# Reading a minibinder's interface with an HTH luxR-type protein

The target, an HTH luxR-type domain-containing protein from Bacillota: MAYNKTSEERKWRYWKEQEEKKLRELGMEEEKIQKLRRMDREDFLEERRYREHLDEMMQDMDSIKQRDRGRFAQDIRELLDNIGDRRIYELLKGTEHQILEILLLSTWGYSGRDIAQIMGMAEQTVYTKRNRLRKKLNNLSKIE

The starting 64-residue minibinder: SSRAEIIEAIAELLAERLGPRPGESEAAFRRRARRLLRPRLFFMGVTDPKDVEEALRLFMSFRQ

A model of the two together, with the target as the first chain:
């Protein structure tokens, strides 16, 4: 698995935004939130450097490159705007925002465990919501 | 919020988001978790090493 810099950056920014919301709710001062953000950013960049060197050392014959990041929807509106099937669009438009966020993160390559951590919910809840939506979508493709 | 509430909230928050890396021993994971817990606790005014260890204990329990 090659390290994807763009994907990891997106994951980190989303997770950090959610963490800071909760830290503010707990009463952490904004000055301290900013200090923590800088500390965590340095840790993230250190991990990036380590992971990039590891990939170089473990490079294999598989030449499959990471796809251009620009091919993924960047938010829920873009995700929905790219839907050509009217039935699918209407199903997703009527779907709970939290479930649409799970779908978006899935398209970025996050696992259900990663999504659970990012969104602050139980892993089983992510799988249940994702599976329920998948079944509804499959039913649409079967029914004319 | 009380000190105990802050310790528990931060431990739970981190436990929902932090997991072991591939090949990471439990000891190494605990050290990394402690390193991440300490500044969060410190910035909320919780600096006693005993409180950091209690947060780590809660962190590990929330993950199980």
């Amino acid at each position: 698995m090659a390290y994807n810099k763009t994907s990891e950056e997106r994951k980190w920014r989303y997770w950090k935004e959610q963490e800071e919301k909760k830290l503010r709710e707990l009463g952490m001062e904004e000055e301290k939130i900013q200090k923590l953000r800088r500390m965590d950013r340095e840790d993230f960049l250190e991990e990036r450097r380590y992971r990039e060197h590891l990939d170089e050392m473990m490079q294999d014959m598989d030449s499959i490159k990471q796809r251009d990041r620009g091919r993924f929807a960047q938010d829920i509106r873009e995700l929905l705007d790219n839907i050509g099937d009217r039935r699918i669009y209407e199903l997703l438009k009527g779907t709970e925002h939290q479930i649409l966020e799970i779908l978006l993160l899935s398209t970025w390559g996050y696992s259900g465990r990663d999504i659970a951590q990012i969104m602050g919910m139980a892993e089983q809840t992510v799988y249940t919501k994702r599976n329920r939506l998948r079944k509804k979508l499959n039913n649409l493709s079967k029914i004319e | 919020s009380s000190r105990a509430e802050i310790i528990e909230a931060i431990a739970e928050l981190l436990a929902e988001r932090l997991g072991p890396r591939p090949g990471e021993s439990e000891a190494a994971f605990r050290r990394r978790a402690r390193r991440l817990l300490r500044p969060r606790l410190f910035f909320m005014g919780v600096t006693d090493p005993k409180d950091v260890e209690e947060a780590l204990r809660l962190f590990m329990s929330f993950r199980q």

The site is mostly helical. The binder's first helix lies against target W15, K22, L23 and L26. Its second meets a hydrophobic patch around target M28, L36 and M39, beside acidic E19, D40 and D43, and the connecting loop reaches target E47.

All structures here are predicted, and the binding outcomes are computed from them, not measured. Each trial mutates the current lead, the best design so far, and is compared with it. Residues belong to the binder unless marked as the target's.

## The two helices

Q: L36 grazes target D43. R40 forms salt bridges with target E19 and D40, and lies against target L36, near positively charged target K16. Could L36F/R40W cost the binder some grip?

A: Yes, the predicted grip loosens sharply, and no reliable pose emerges. Lost salt bridges are a plausible cause, though either mutation could contribute.

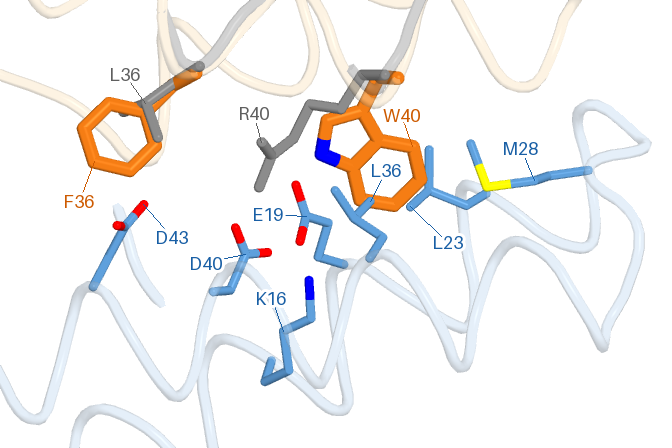
L36F/R40W overlaid on the earlier pose near target E19, D40 and D43, with old side chains gray, new ones orange and target residues blue. Only one of the repeated predictions is pictured each time, with dashes for its possible hydrogen bonds; the text counts only contacts that most of the models share.

Q: R17 rests on target W15, and R40 pairs with target E19 and D40. Does R17S/R40M tend to improve or spoil binding?

A: It is predicted to spoil it badly, leaving the pose uncertain. Methionine is long and flexible but uncharged, which suggests that reach alone is insufficient at position 40.

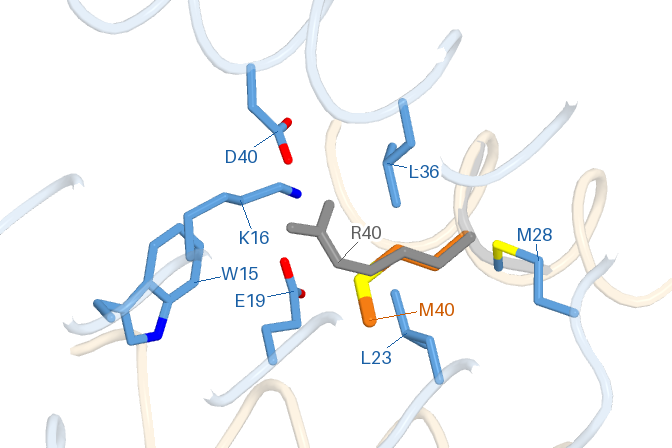
R40M on the earlier pose, near target E19 and D40.

Q: I10 brushes target L26, while R40 bridges the two target acids. Does I10M/R40D hold on as well as before?

A: No, it is predicted to hold far less well, with no dependable placement. Those acids probably repel aspartate.

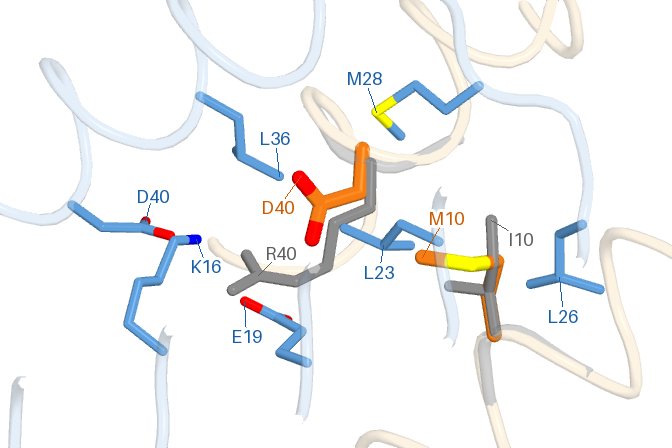
I10M/R40D on the earlier pose, near target E19, L26 and D40.

## The first helix and the loop

Q: R17 touches target W15, and P22 has no steady contact. Is R17Y/P22W predicted to bind more strongly?

A: Yes, it is, and it becomes the current lead. Y17 lies against target W12 and W15, while W22 grazes target R130. The pose shifts, and target W15 gains packing from L14 and a backbone hydrogen bond with L13. Aromatic packing may help, but neither mutation is tested alone.

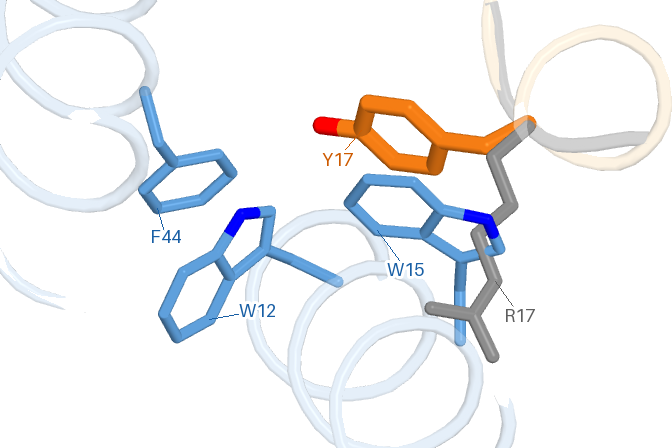
R17Y beside target W12 and W15, with the old binder overlaid on the new pose.

Q: R21 forms a salt bridge with target E47 and leans on target Y50; G23 has no regular partner. Is R21N/G23N worth making?

A: Not for binding, as little change is expected, so the current lead stays. N21 hydrogen-bonds to target E47, perhaps compensating for the salt bridge. N23 skims the target around Q117 and M121, and W22 gains target M1 and Q117.

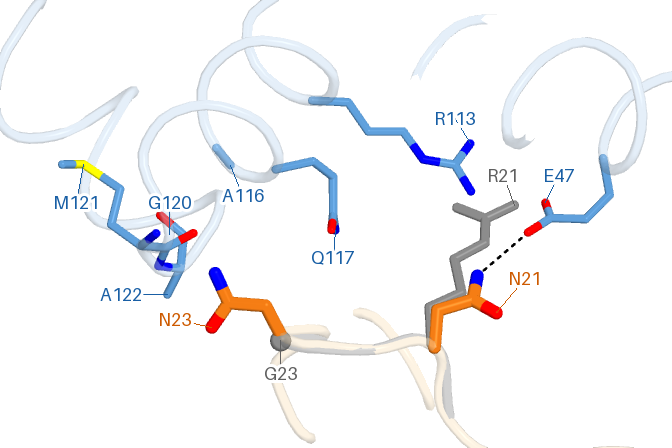
R21N/G23N near target E47, Q117 and M121, with the old binder overlaid on the new pose.

## The acidic and hydrophobic patches

Q: S25 makes no lasting contact, while R40 engages target E19, D40 and L36. Does S25E/R40A reduce affinity?

A: Yes, predicted affinity falls steeply, and the pose is unresolved. Alanine offers neither charge nor reach, which probably matters here.

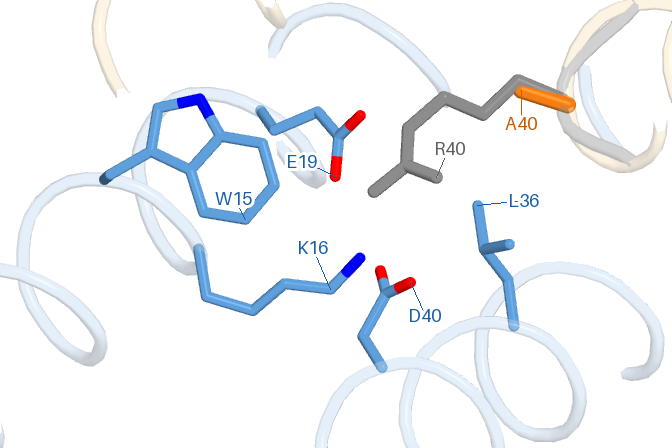
R40A on the earlier pose, near target E19, L36 and D40.

Q: R21 pairs with target E47, and R40 with target E19 and D40. Could R21A/R40Q weaken the grip?

A: Yes, the modelled grip loosens greatly, without a trustworthy pose. Glutamine can donate hydrogen bonds, but these may be a poor substitute when both positive charges disappear.

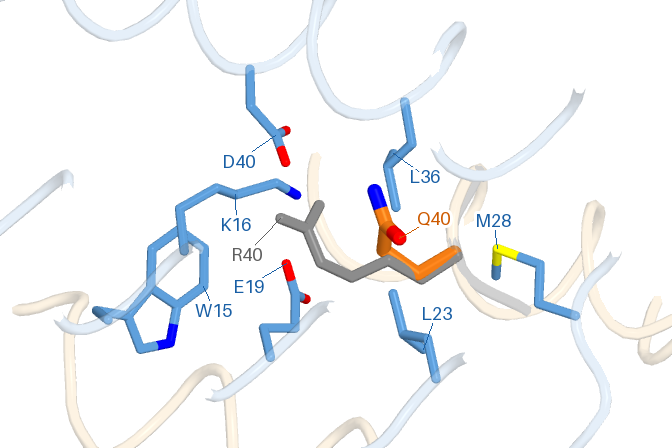
R40Q on the earlier pose, near target E19 and D40.

Q: G23 lacks a steady contact, and M44 covers target L26, G27 and M28. Would G23T/M44Q improve or spoil binding?

A: It is expected to spoil it severely. T23 finds no stable partner, while Q44 keeps target L26 and M28. The pose shifts, A9 loses target L26, and F43 loses target M39. A polar amide probably suits this greasy patch poorly.

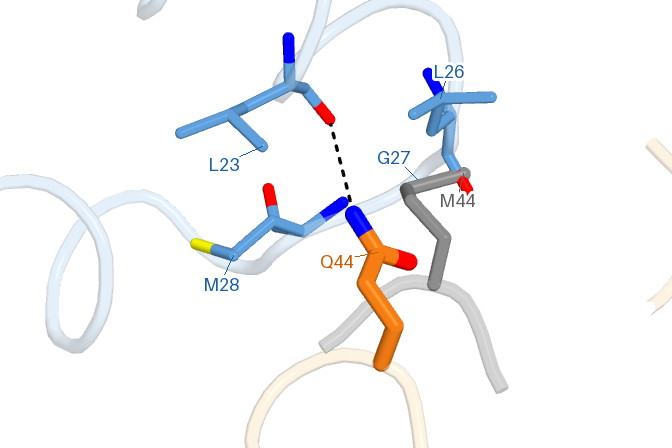
M44Q beside target L23, L26, G27 and M28.

Q: L14 sits against target W15, and R40 between target E19 and D40. Does L14F/R40E still hold on as well?

A: No, its computed hold is far weaker, and its placement is unclear. Charge repulsion is a likely cause, obscuring any effect of F14.

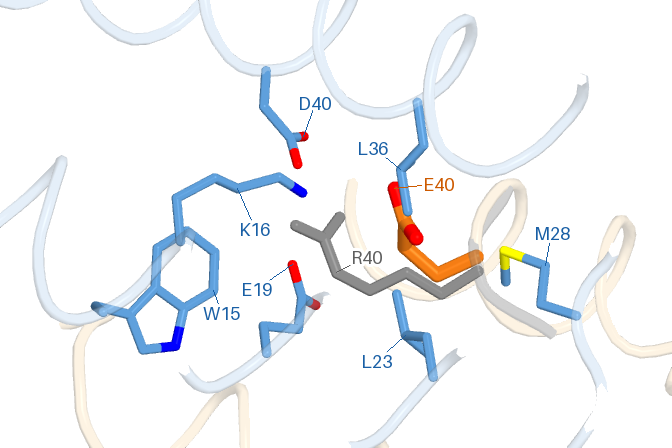
R40E on the earlier pose, near target K16, E19 and D40.

Q: I10 contacts target L23, and M44 spans target L26, G27 and M28. Is I10V/M44F predicted to bind more strongly?

A: Yes, stronger binding is predicted, making this the current lead. F44 meets target L23, L26 and M28, V10 only brushes target L23, and A9 eases off target L26. The smaller valine may leave room for the ring, though their contributions cannot be separated.

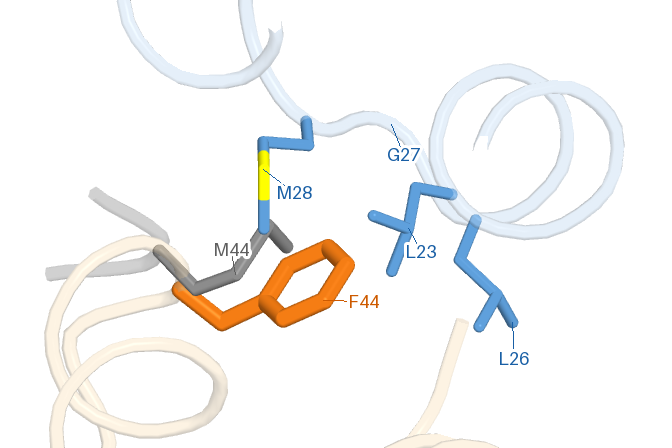
M44F among target L23, L26, G27 and M28.

Q: W22 now touches target L54, and F43 nestles among target M28, K32, K35, L36 and M39. Is W22D/F43R worthwhile?

A: Probably not; binding is predicted to fall sharply. D22 has no steady contact, and R21 loses its packing against target E47. R43 hydrogen-bonds to the backbone of target K32 but gives up target K35 and M39. A charged group probably fills this pocket less well than a ring.

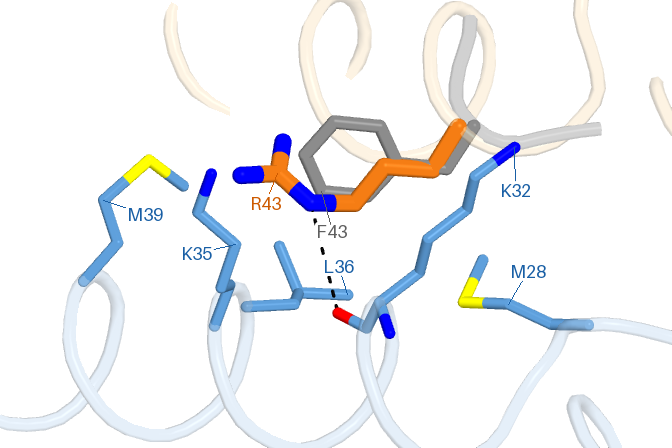
F43R among target M28, K32, K35, L36 and M39.

## The rim of the interface

Q: L13 lies against target E19 and K22, with a backbone hydrogen bond to target W15. R21 pairs with target E47. Does L13N/R21L reduce affinity?

A: Yes, predicted affinity drops. The pose shifts, but N13 keeps the same partners, and L21 touches target E47 and Y50 without a salt bridge. That loss, or poorer packing by asparagine, could be responsible.

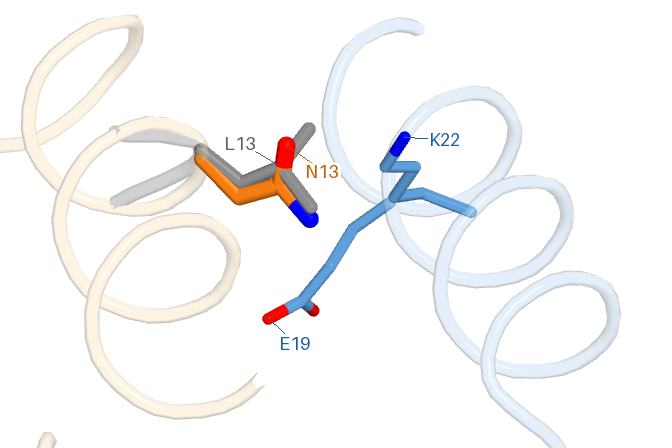
L13N beside target E19 and K22, with the old binder overlaid on the new pose.

Q: Neither R32 nor F42 touches the target consistently. Could R32K/F42E cost some grip?

A: No, the predicted grip tightens, and this becomes the current lead. K32 just reaches target E47, E42 has no steady partner, and R21 loses packing against target E47 while keeping the salt bridge. These contacts do not explain the gain.

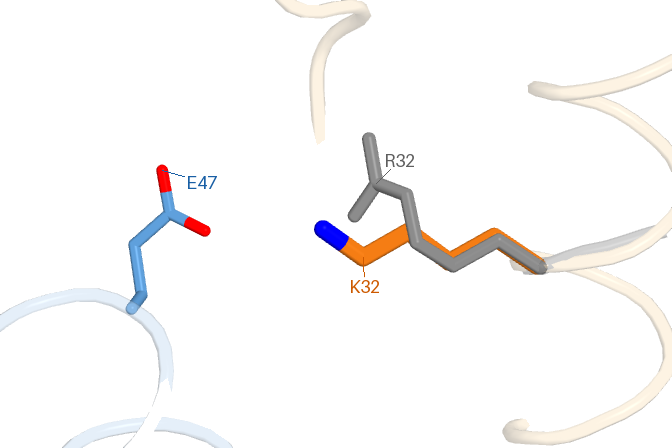
R32K near target E47, with the old binder overlaid on the new pose.

Q: S25 and R31 also lack steady contacts. Does S25M/R31K tend to help or harm binding?

A: It is predicted to harm it greatly, and no reliable pose is found. The contacts offer no explanation.

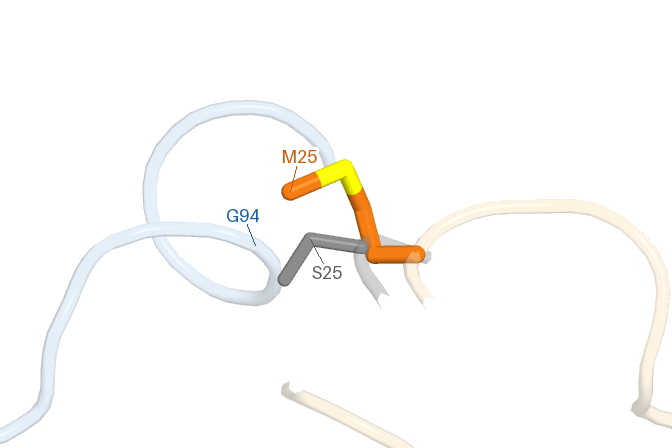
S25M on the earlier pose, with target G94.

## Aromatic contacts and salt bridges

Q: R21 pairs with target E47, and F43 occupies the pocket around target L36. Does R21D/F43R hold on as well as the current lead?

A: No, the modelled hold is far weaker, with no settled pose. Target E47 may repel D21, compounding the loss of the ring at position 43.

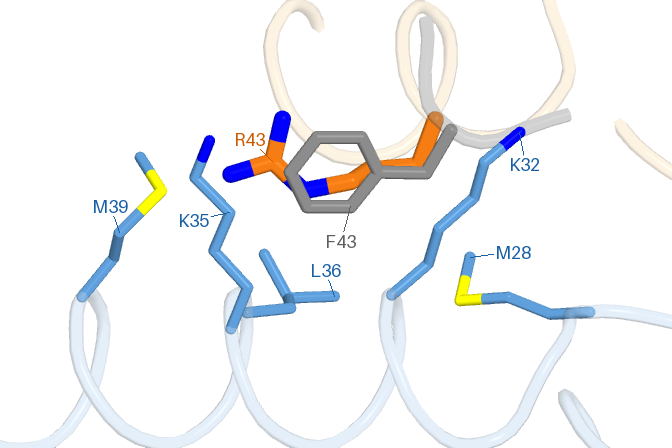
F43R with target M28, K32, L36 and M39.

Q: Y17 contacts target W12 and W15, and F44 contacts target L23, L26 and M28. Is Y17F/F44M predicted to bind more strongly?

A: No, weaker binding is predicted. F17 loses target W12, and M44 loses target L23. Reduced packing at either position could account for it.

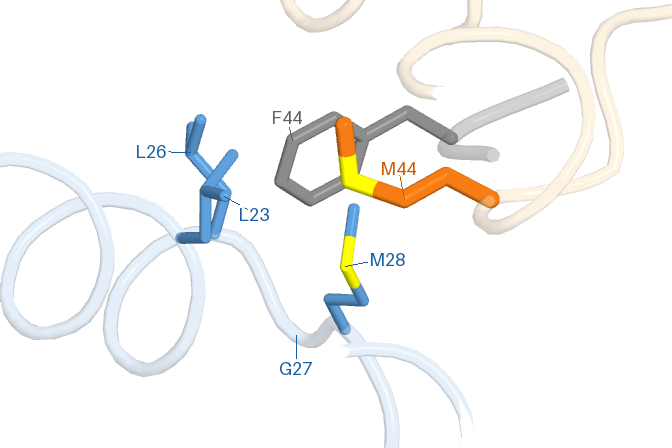
F44M beside target L23, L26 and M28.

Q: R21 meets target E47 and Y50, while R40 bridges target E19 and D40. Is R21W/R40H worth making?

A: Probably not; a large fall in binding is predicted, and the pose is indeterminate. Histidine, shorter and mostly neutral, seems unlikely to span both acids.

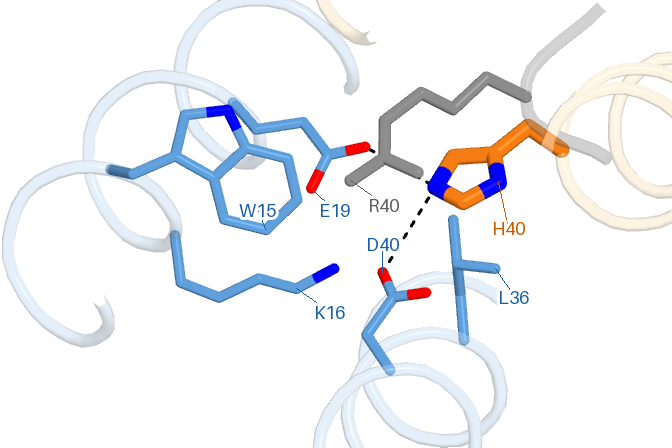
R40H near target E19, L36 and D40.

Q: Y17 rests on target W12 and W15, and F44 on target L23, L26 and M28. Does Y17R/F44L reduce affinity?

A: No, predicted affinity is about the same, and the current lead stays. R17 touches both tryptophans, L44 covers target L26, G27 and M28, and F43 loses target M39. Apparently neither position strictly needs a ring, and position 44 need not reach target L23.

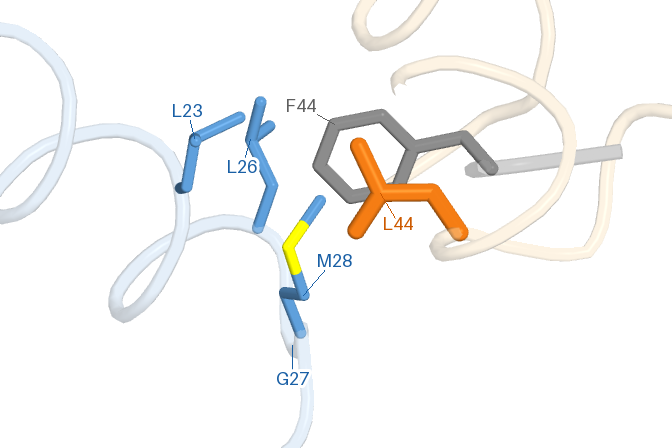
F44L beside target L23, L26, G27 and M28.

Q: A9 grazes target K22 and L26, and R40 pairs with target E19 and D40. Could A9E/R40I loosen the grip?

A: Yes, the predicted grip loosens drastically, leaving no credible pose. Isoleucine probably leaves both target acids without a partner.

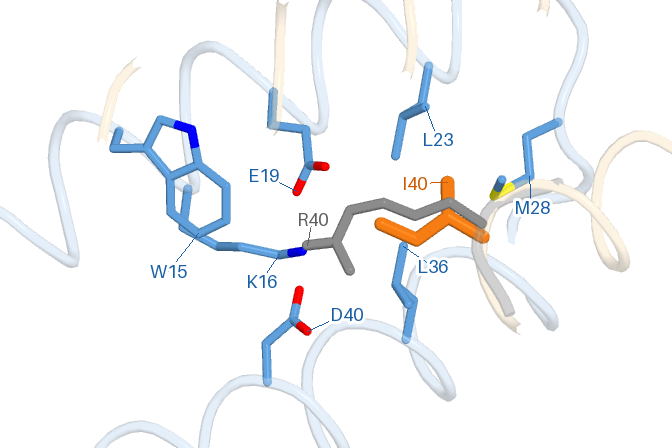
R40I on the earlier pose, near target E19, L36 and D40.

## The whole interface

The best design carries R17Y/P22W, I10V/M44F and R32K/F42E. It has a confidently modelled interface and is predicted to bind far better than the start.

Its sequence: SSRAEIIEAVAELLAEYLGPRWGESEAAFRRKARRLLRPRLEFFGVTDPKDVEEALRLFMSFRQ

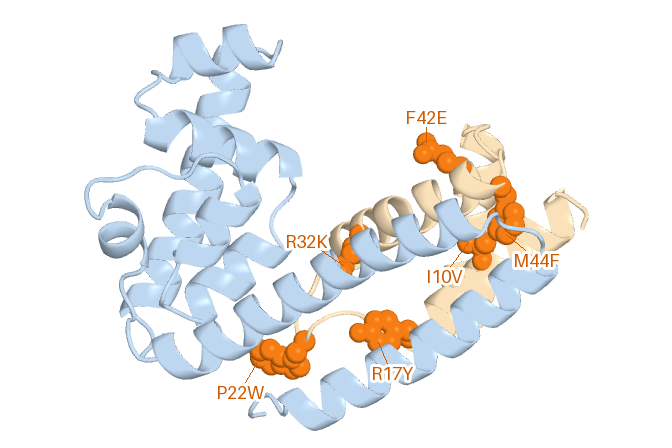
The final complex, with the target pale blue, the binder pale orange and side chains that differ from the start as orange spheres.

The predictions favor arginine at position 40, bridging target E19 and D40. Every replacement comes with a second mutation, but all those variants fare far worse. They also favor F43 in the pocket around target L36 and M39, and a hydrophobic residue such as phenylalanine or leucine at 44, against target L26 and M28.

Position 17 appears to suit a side chain reaching both target W12 and W15, as tyrosine or arginine can, and position 21 a polar partner for target E47. L13, L14 and P39 add packing, and R35 pairs with target D43, though their individual importance is untested.

The predictions argue against small, acidic, neutral or aromatic replacements for R40, arginine at 43, and glutamine at 44.